Side-chain swaps in a minibinder against methylmalonyl-CoA epimerase

The target was methylmalonyl-CoA epimerase: MVTEGVACSIARVQARGIHHLGVAVEDLDAAVTTYERIFGARLEHRETVPDQGVEAASLKVGEGRVELLASLGEETPVGKFLNKRGPGMHHVAYEVADVRAAIDELAEQGVELVDEEPRQGLFGLEVAFLHPDAVDGVLSELVRHA

The starting binder was: NDADEDDDFFFSFLAFSVRRSNQSPEKKLKSLKRLFRMYAKRVGLLSDDLVERIDAVETPDEAVDFFLEFPERRAAQ

Co-folded model of the target and the binder:
């Protein structure tokens, strides 16, 4: 048995891991094929979501996921992202055991949250987003499988 | 500003996500108004007049329209 030295740090929000990386892409079909070919990714869900202005795909990659986001138009939020930055990483989601509890703990610490309550995200996930500045300009979200 | 444009598409993405969620229209509207005030403060344009206009919004779809229209009016100045 190998025993590591433990830096005793109690995180007020304990992520179980990175649930997914959100990636904006120009062509969803092509991107799914690319991830399947290069990384052996497995398509779990795919949905056109007009209310959010996206077509999205969730791909399992080992223990984690890539959430591909294609735009339904140049004026949509992802369309604007693609126009300004091109394809690339859009956001990171961290899996937590209890989104409500995580929101409460982060708010107590003074972390600026976009969502004050858990809500539905894509693919049936329960989510809450942090203000981008809370994580150095990286749009970050807390998730739990509903 | 380039930083302002980053805020534009992230905050509009969040607004669309809230509108699409399973919350009641009343909760969506409350959340969207809070989100817009946060965005307006972040880009330095929050004012009493803007708050009054935000507070007068009655539906989630109208609130999302603020996110679509506000950057355009701001840029026109």
């Amino acid at each position: 048995m190998v025993t590591e030295g433990v830096a005793c740090s109690i995180a007020r929000v304990q992520a179980r891991g990175i649930h997914h990386l959100g990636v904006a892409v120009e062509d969803l079909d092509a991107a799914v094929t690319t991830y399947e070919r290069i990384f052996g990714a497995r398509l779990e869900h795919r949905e056109t979501v007009p209310d959010q202005g996206v077509e999205a795909a969730s791909l399992k990659v080992g223990e984690g996921r890539v959430e591909l986001l294609a735009s339904l138009g140049e004026e949509t939020p992802v369309g604007k992202f693609l126009n300004k930055r091109g394809p690339g990483m859009h956001h990171v989601a961290y899996e937590v055991a209890d989104v409500r509890a995580a929101i409460d703990e982060l708010a107590e610490q003074g972390v600026e949250l976009v969502d004050e309550e858990p809500r539905q995200g894509l693919f049936g996930l329960e989510v809450a987003f942090l203000h981008p500045d809370a994580v150095d300009g990286v749009l970050s979200e807390l998730v739990r499988h509903a | 500003n380039d930083a302002d444009e980053d805020d534009d598409f992230f905050f509009s993405f969040l607004a669309f996500s809230v509108r699409r969620s399973n919350q009641s229209p009343e909760k969506k509207l409350k959340s969207l108004k809070r989100l817009f005030r946060m965005y307006a403060k972040r880009v330095g344009l929050l004012s009493d007049d803007l708050v009054e206009r935000i507070d007068a919004v009655e539906t989630p779809d109208e609130a999302v329209d603020f996110f679509l229209e506000f950057p355009e009016r701001r840029a026109a100045q």

All structures and binding outcomes here came from computed models of the complex, and none was measured.

With p.Val18Asp/p.Arg34Asn applied to the starting binder, predicted binding was greatly reduced. Arg34, in helix 2, had hydrogen-bonded to the backbone of target Leu113 and Val114 and formed a salt bridge with target Glu116, while Val18, in helix 1, had only grazed the target. The design could not be placed reliably. Asparagine was probably too short to replace arginine, but the new aspartate near target Asp115 may also have hurt.

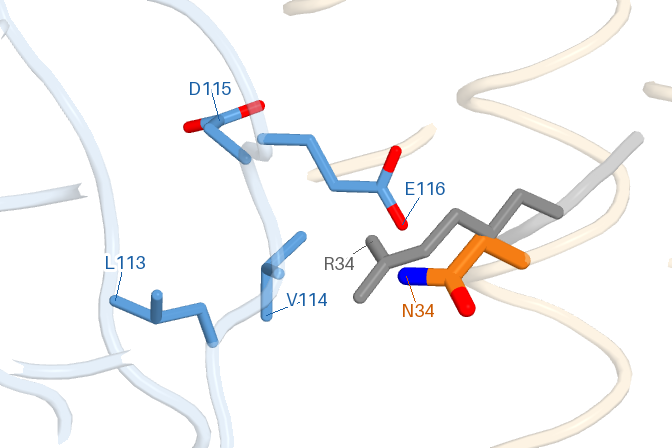
The p.Arg34Asn swap, with the old side chain gray, the new one orange, and target Leu113, Val114, Asp115 and Glu116 blue. These views use one predicted model apiece and draw its polar contacts as dashes; the description keeps to bonds found in a majority of the models.

Compared with the baseline, still the starting sequence, the design carrying p.Met38Thr showed a loss of predicted affinity. Met38, in helix 2, had rested against target Glu112 and His131. Threonine kept only His131, which suggested that this position needed a longer side chain.

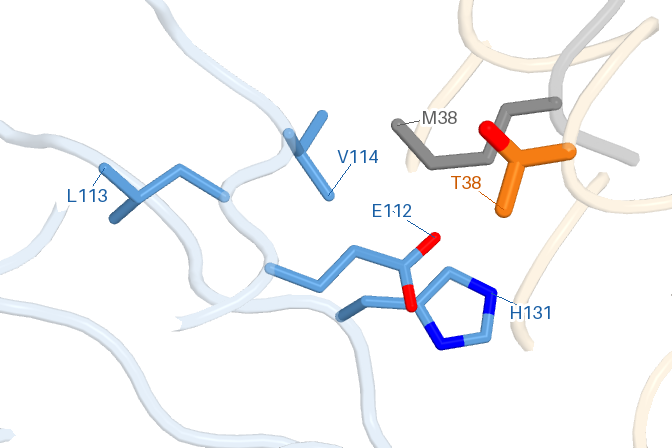
The p.Met38Thr swap beside target Glu112, Val114 and His131.

With p.Phe9Met/p.Phe13Tyr, both in helix 1, modelled binding held steady. Methionine covered the same target residues as Phe9: Lys80, Phe81, Lys84 and Arg85. Tyr13 added a hydrogen bond to target Gln52 but gave up target Phe129 and Leu139, possibly an even trade. Neither swap was kept.

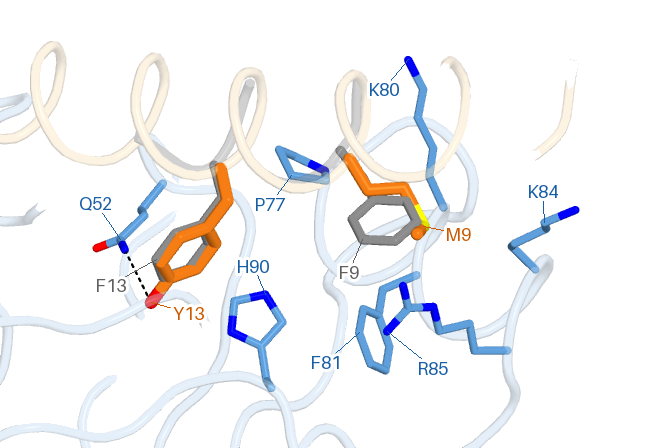
The p.Phe9Met/p.Phe13Tyr swaps among target Gln52, Pro77, Phe81, Lys84 and His90.

With p.Asp6Tyr/p.Arg20Trp applied, binding was predicted to be maintained, and the baseline stayed. Arg20, in helix 1, had made a salt bridge to target Glu47 and a hydrogen bond to the backbone of target Gly121. Tryptophan lost both but spread onto target Gln52, Gln120 and Leu122, so broader packing may have compensated. Tyr6, in the opening loop, settled against target Arg85.

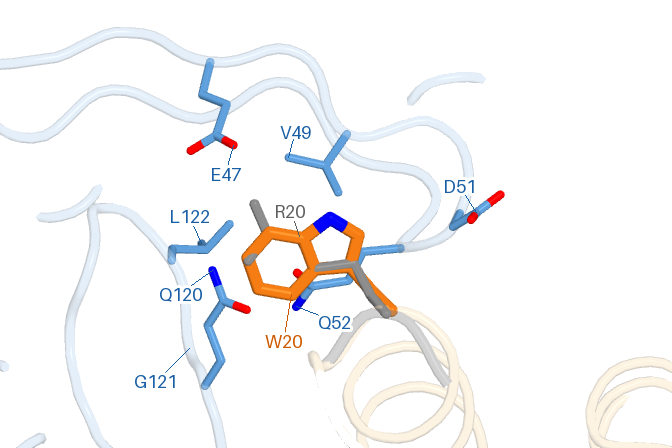
The p.Arg20Trp swap with target Glu47, Val49, Asp51, Gln120 and Leu122.

Against the baseline, the design carrying p.Phe16Leu showed a gain in predicted affinity and became the new baseline. Both side chains lay against target Gln52 and Pro77. However, binder Phe13 and Ser17 gained backbone hydrogen bonds to target Gln52, while Phe13 left target Phe129 and Leu139. The smaller hydrophobic residue may have let helix 1 seat better, although the same bonds had also appeared in the poorer Thr38 design.

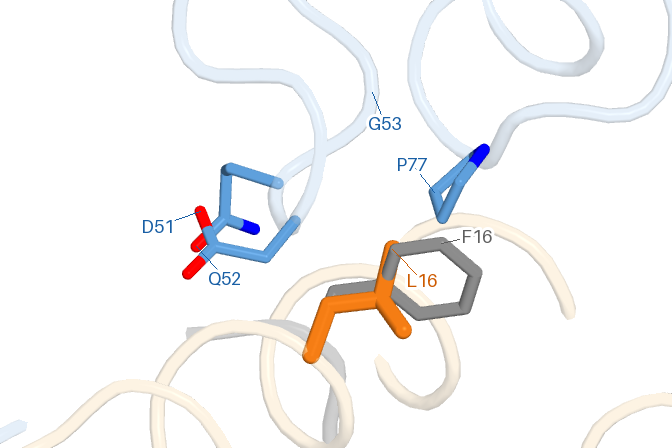
The p.Phe16Leu swap near target Asp51, Gln52 and Pro77.

With p.Leu14Ala, computed binding weakened sharply. Leu14, in helix 1, had filled a hydrophobic patch formed by target Val114, Phe129 and Leu139. Alanine's methyl group hardly reached the target and probably left that patch poorly covered.

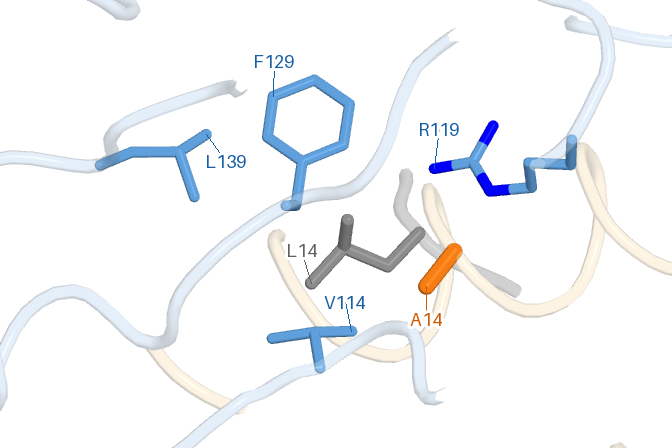
The p.Leu14Ala swap facing target Val114, Phe129 and Leu139.

With p.Glu5Gln/p.Leu14Val applied, predicted binding was maintained, and the pair was not carried forward. Binder loop residue 5 only brushed target Lys84 in either form. Val14 lost target Val114 and Leu139 but still met Phe129, so a branched hydrophobic side chain apparently supplied enough bulk where alanine had not.

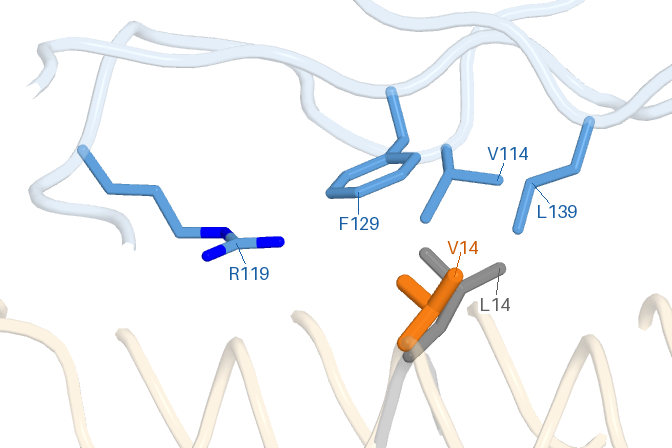
The p.Leu14Val swap facing target Val114, Phe129 and Leu139.

Relative to the baseline, the design carrying p.Met38Tyr showed essentially no change in computed affinity, so methionine stayed. In this baseline Met38 touched target Val114 and His131. Tyrosine reached target Glu112 and His131 and hydrogen-bonded to Asp133. That fitted the idea that reach mattered here, though the added bond brought no net benefit.

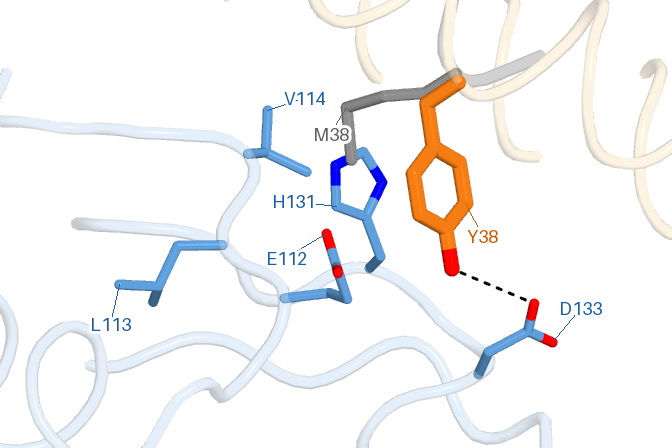
The p.Met38Tyr swap beside target Glu112, His131 and Asp133.

With p.Phe13Val, modelled binding weakened drastically. The Phe13 ring had sat among target Gln52, Leu69, Pro77, Val78 and His90, and with valine no dependable binding arrangement emerged. Since tyrosine had been tolerated in an earlier pair, this pocket seemed to need a large side chain such as an aromatic ring.

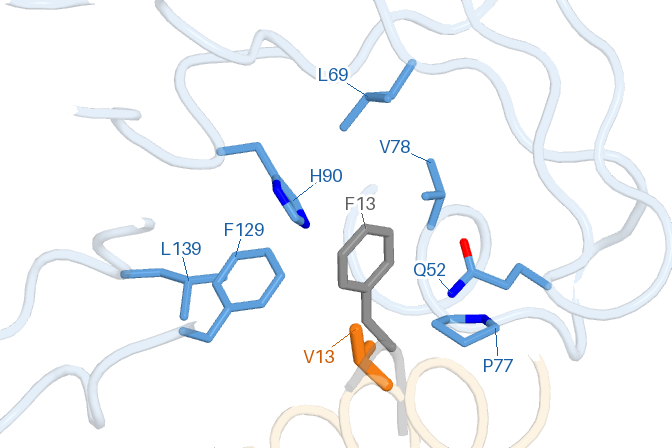
The p.Phe13Val swap among target Gln52, Leu69, Pro77, Val78 and His90.

With p.Phe10Tyr/p.Asn22Ser applied, expected binding was reduced. Tyr10, in helix 1, retained the ring contacts with target Phe81, His90 and Leu139 and added a hydrogen bond to the His90 backbone. In the loop after that helix, Ser22 lost the packing and hydrogen bond that asparagine had made with target Gln120. Either that loss or the cost of burying a hydroxyl could have been responsible.

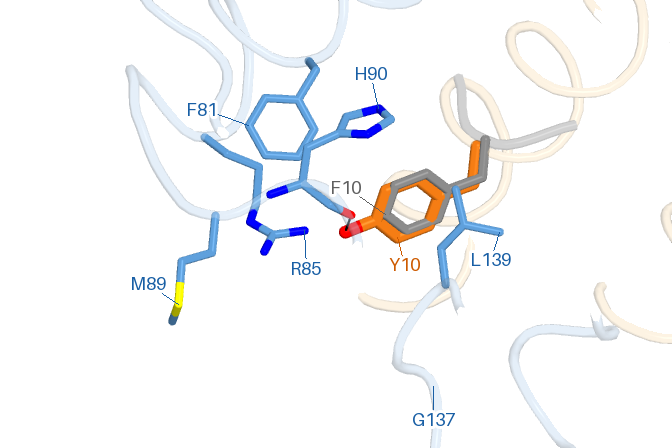
The p.Phe10Tyr swap with target Phe81, His90 and Leu139.

Compared with the baseline, the design carrying p.Phe9Leu lost predicted affinity. Leucine still met target Lys80, Phe81, Lys84 and Arg85 but no longer reached Pro77, and the backbones of binder Phe13 and Ser17 lost their hydrogen bonds to target Gln52. A flat ring, or the flexible methionine seen earlier, may have suited this surface better than a shorter, branched chain.

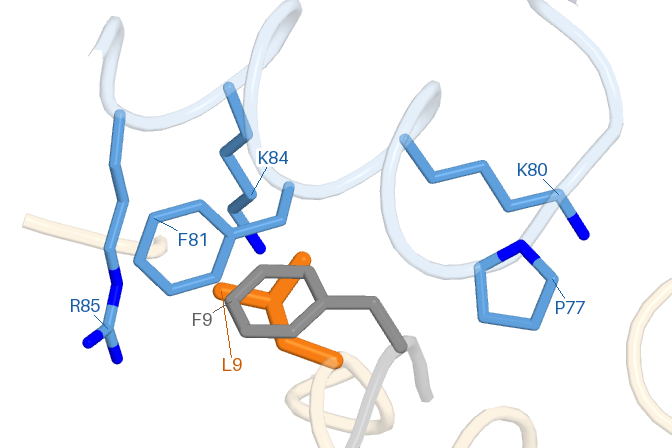
The p.Phe9Leu swap against target Pro77, Lys80, Phe81, Lys84 and Arg85.

With p.Val18Ile/p.Pro71Val, modelled binding improved, and both swaps joined the baseline. Ile18 leaned on target Arg119 just as valine had, and binder residue 71, in helix 4, made no lasting target contact before or after. The contacts did not explain the gain. Proline tends to disrupt helices, so replacing it may have steadied the binder, but neither swap was tested alone.

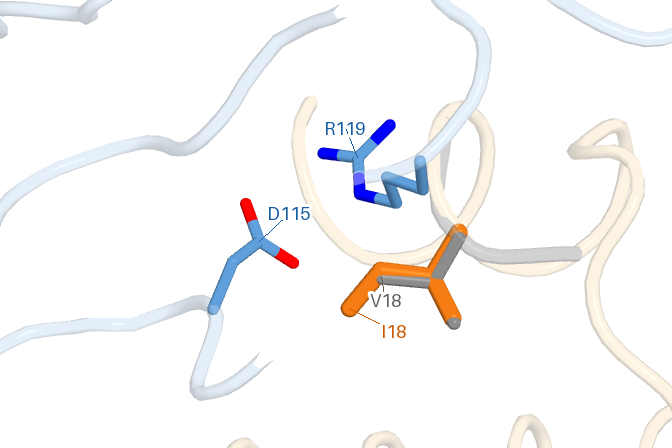
The p.Val18Ile swap near target Asp115 and Arg119.

With p.Leu16Glu/p.Lys30Arg applied, predicted binding was greatly reduced. Glu16 still lay against target Gln52 and Pro77, while binder residue 30, in helix 2, merely went from skimming target Glu116 to skimming Glu117. The likelier cause was a carboxylate placed on a partly nonpolar surface near target Asp51, although the pairing left that unproven.

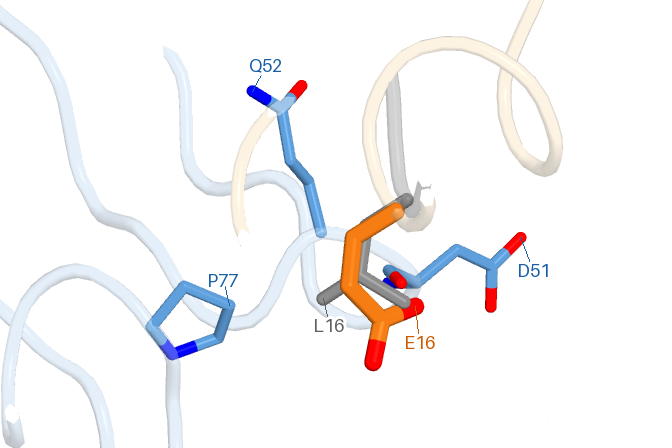
The p.Leu16Glu swap near target Asp51, Gln52 and Pro77.

Against the baseline, the design carrying p.Glu5Arg/p.Leu35Phe gained computed affinity, and both swaps were kept. Leu35, in helix 2, had scarcely reached target Val114, whereas the larger phenylalanine packed against it. Glu5 had only brushed target Lys84, and Arg5 made no persistent contact. Better hydrophobic filling was a plausible reason, but the charge reversal could also have helped an acidic binder approach an acidic target.

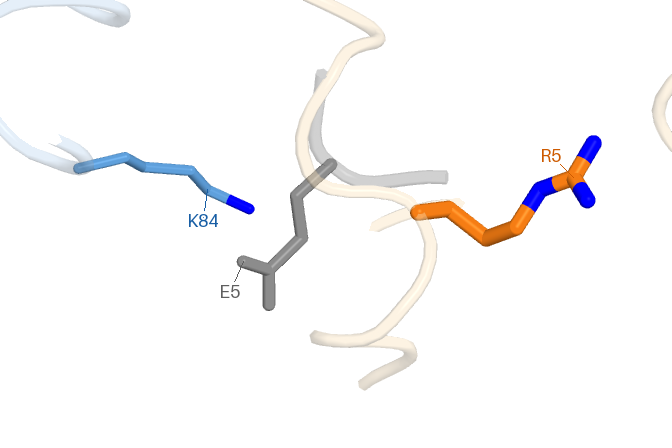
The p.Glu5Arg swap with target Lys84.

With p.Phe9Leu/p.Phe35Leu, predicted binding weakened. Leu9 kept target Lys80 and Phe81 but lost Lys84 and Arg85, and Leu35 again fell almost out of reach of target Val114. Because p.Phe9Leu had already been unfavorable alone, this design could not establish how much Phe35 contributed.

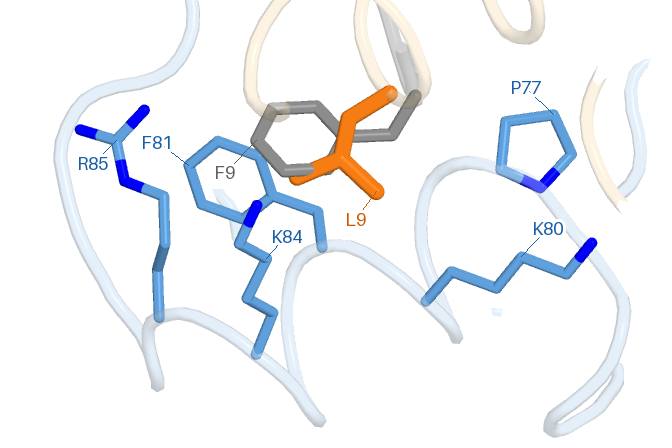
The p.Phe9Leu swap beside target Lys80, Phe81, Lys84 and Arg85.

With p.Phe9Leu/p.Arg20Ala applied, modelled binding was severely reduced. Leu9 kept the same target neighbors as the ring, though binder Phe13 lost target Gln52 and Pro77. Ala20 still touched target Asp51 and Gln52 but lacked arginine's salt bridge to Asp51 and its contact with target Val49. The drop was larger than p.Phe9Leu had caused alone on an earlier baseline, suggesting that binder position 20 needed a long or bulky side chain.

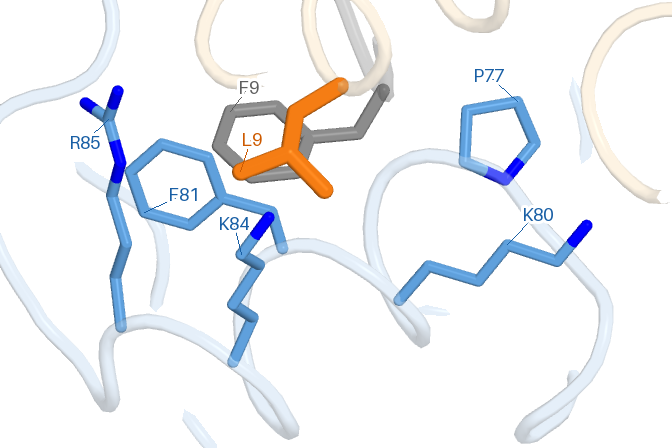
The p.Phe9Leu swap with target Pro77, Lys80, Phe81 and Lys84.

The best design overall carried p.Glu5Arg/p.Phe16Leu/p.Val18Ile/p.Leu35Phe/p.Pro71Val. Its interface was modelled with confidence, and it was predicted to bind far better than the start.

Its sequence was: NDADRDDDFFFSFLALSIRRSNQSPEKKLKSLKRFFRMYAKRVGLLSDDLVERIDAVETPDEAVDFFLEFVERRAAQ

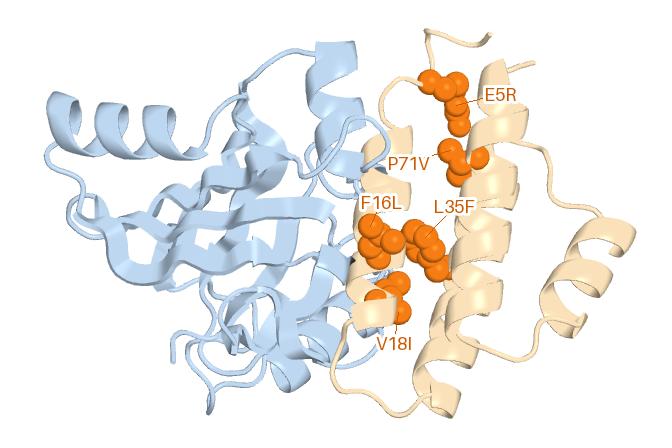
The whole final complex, with the target pale blue, the binder pale orange, and side chains that differ from the start as orange spheres.

Taken together, the predictions favored a hydrophobic face on binder helix 1. That meant an aromatic ring at position 13 against target Pro77, Val78 and His90, and leucine, or perhaps valine, at 14 over target Phe129. Phenylalanines suited binder positions 9 and 10 beside target Phe81, with methionine apparently tolerated at 9, while leucine did better than phenylalanine at 16.

Around that core, the models favored arginine or possibly tryptophan at binder position 20, and methionine or tyrosine at 38. They also supported keeping binder Asn22 and Arg34 for their hydrogen bonds to the target backbone, and Phe35 against target Val114, though that evidence came only from paired swaps, as did the case for binder Arg5, Ile18 and Val71. The clearest things to avoid in the binder were valine at 13, alanine at 14, leucine at 9 and threonine at 38. With less certainty, the predictions also argued against alanine at 20 and acidic side chains at 16 or 18.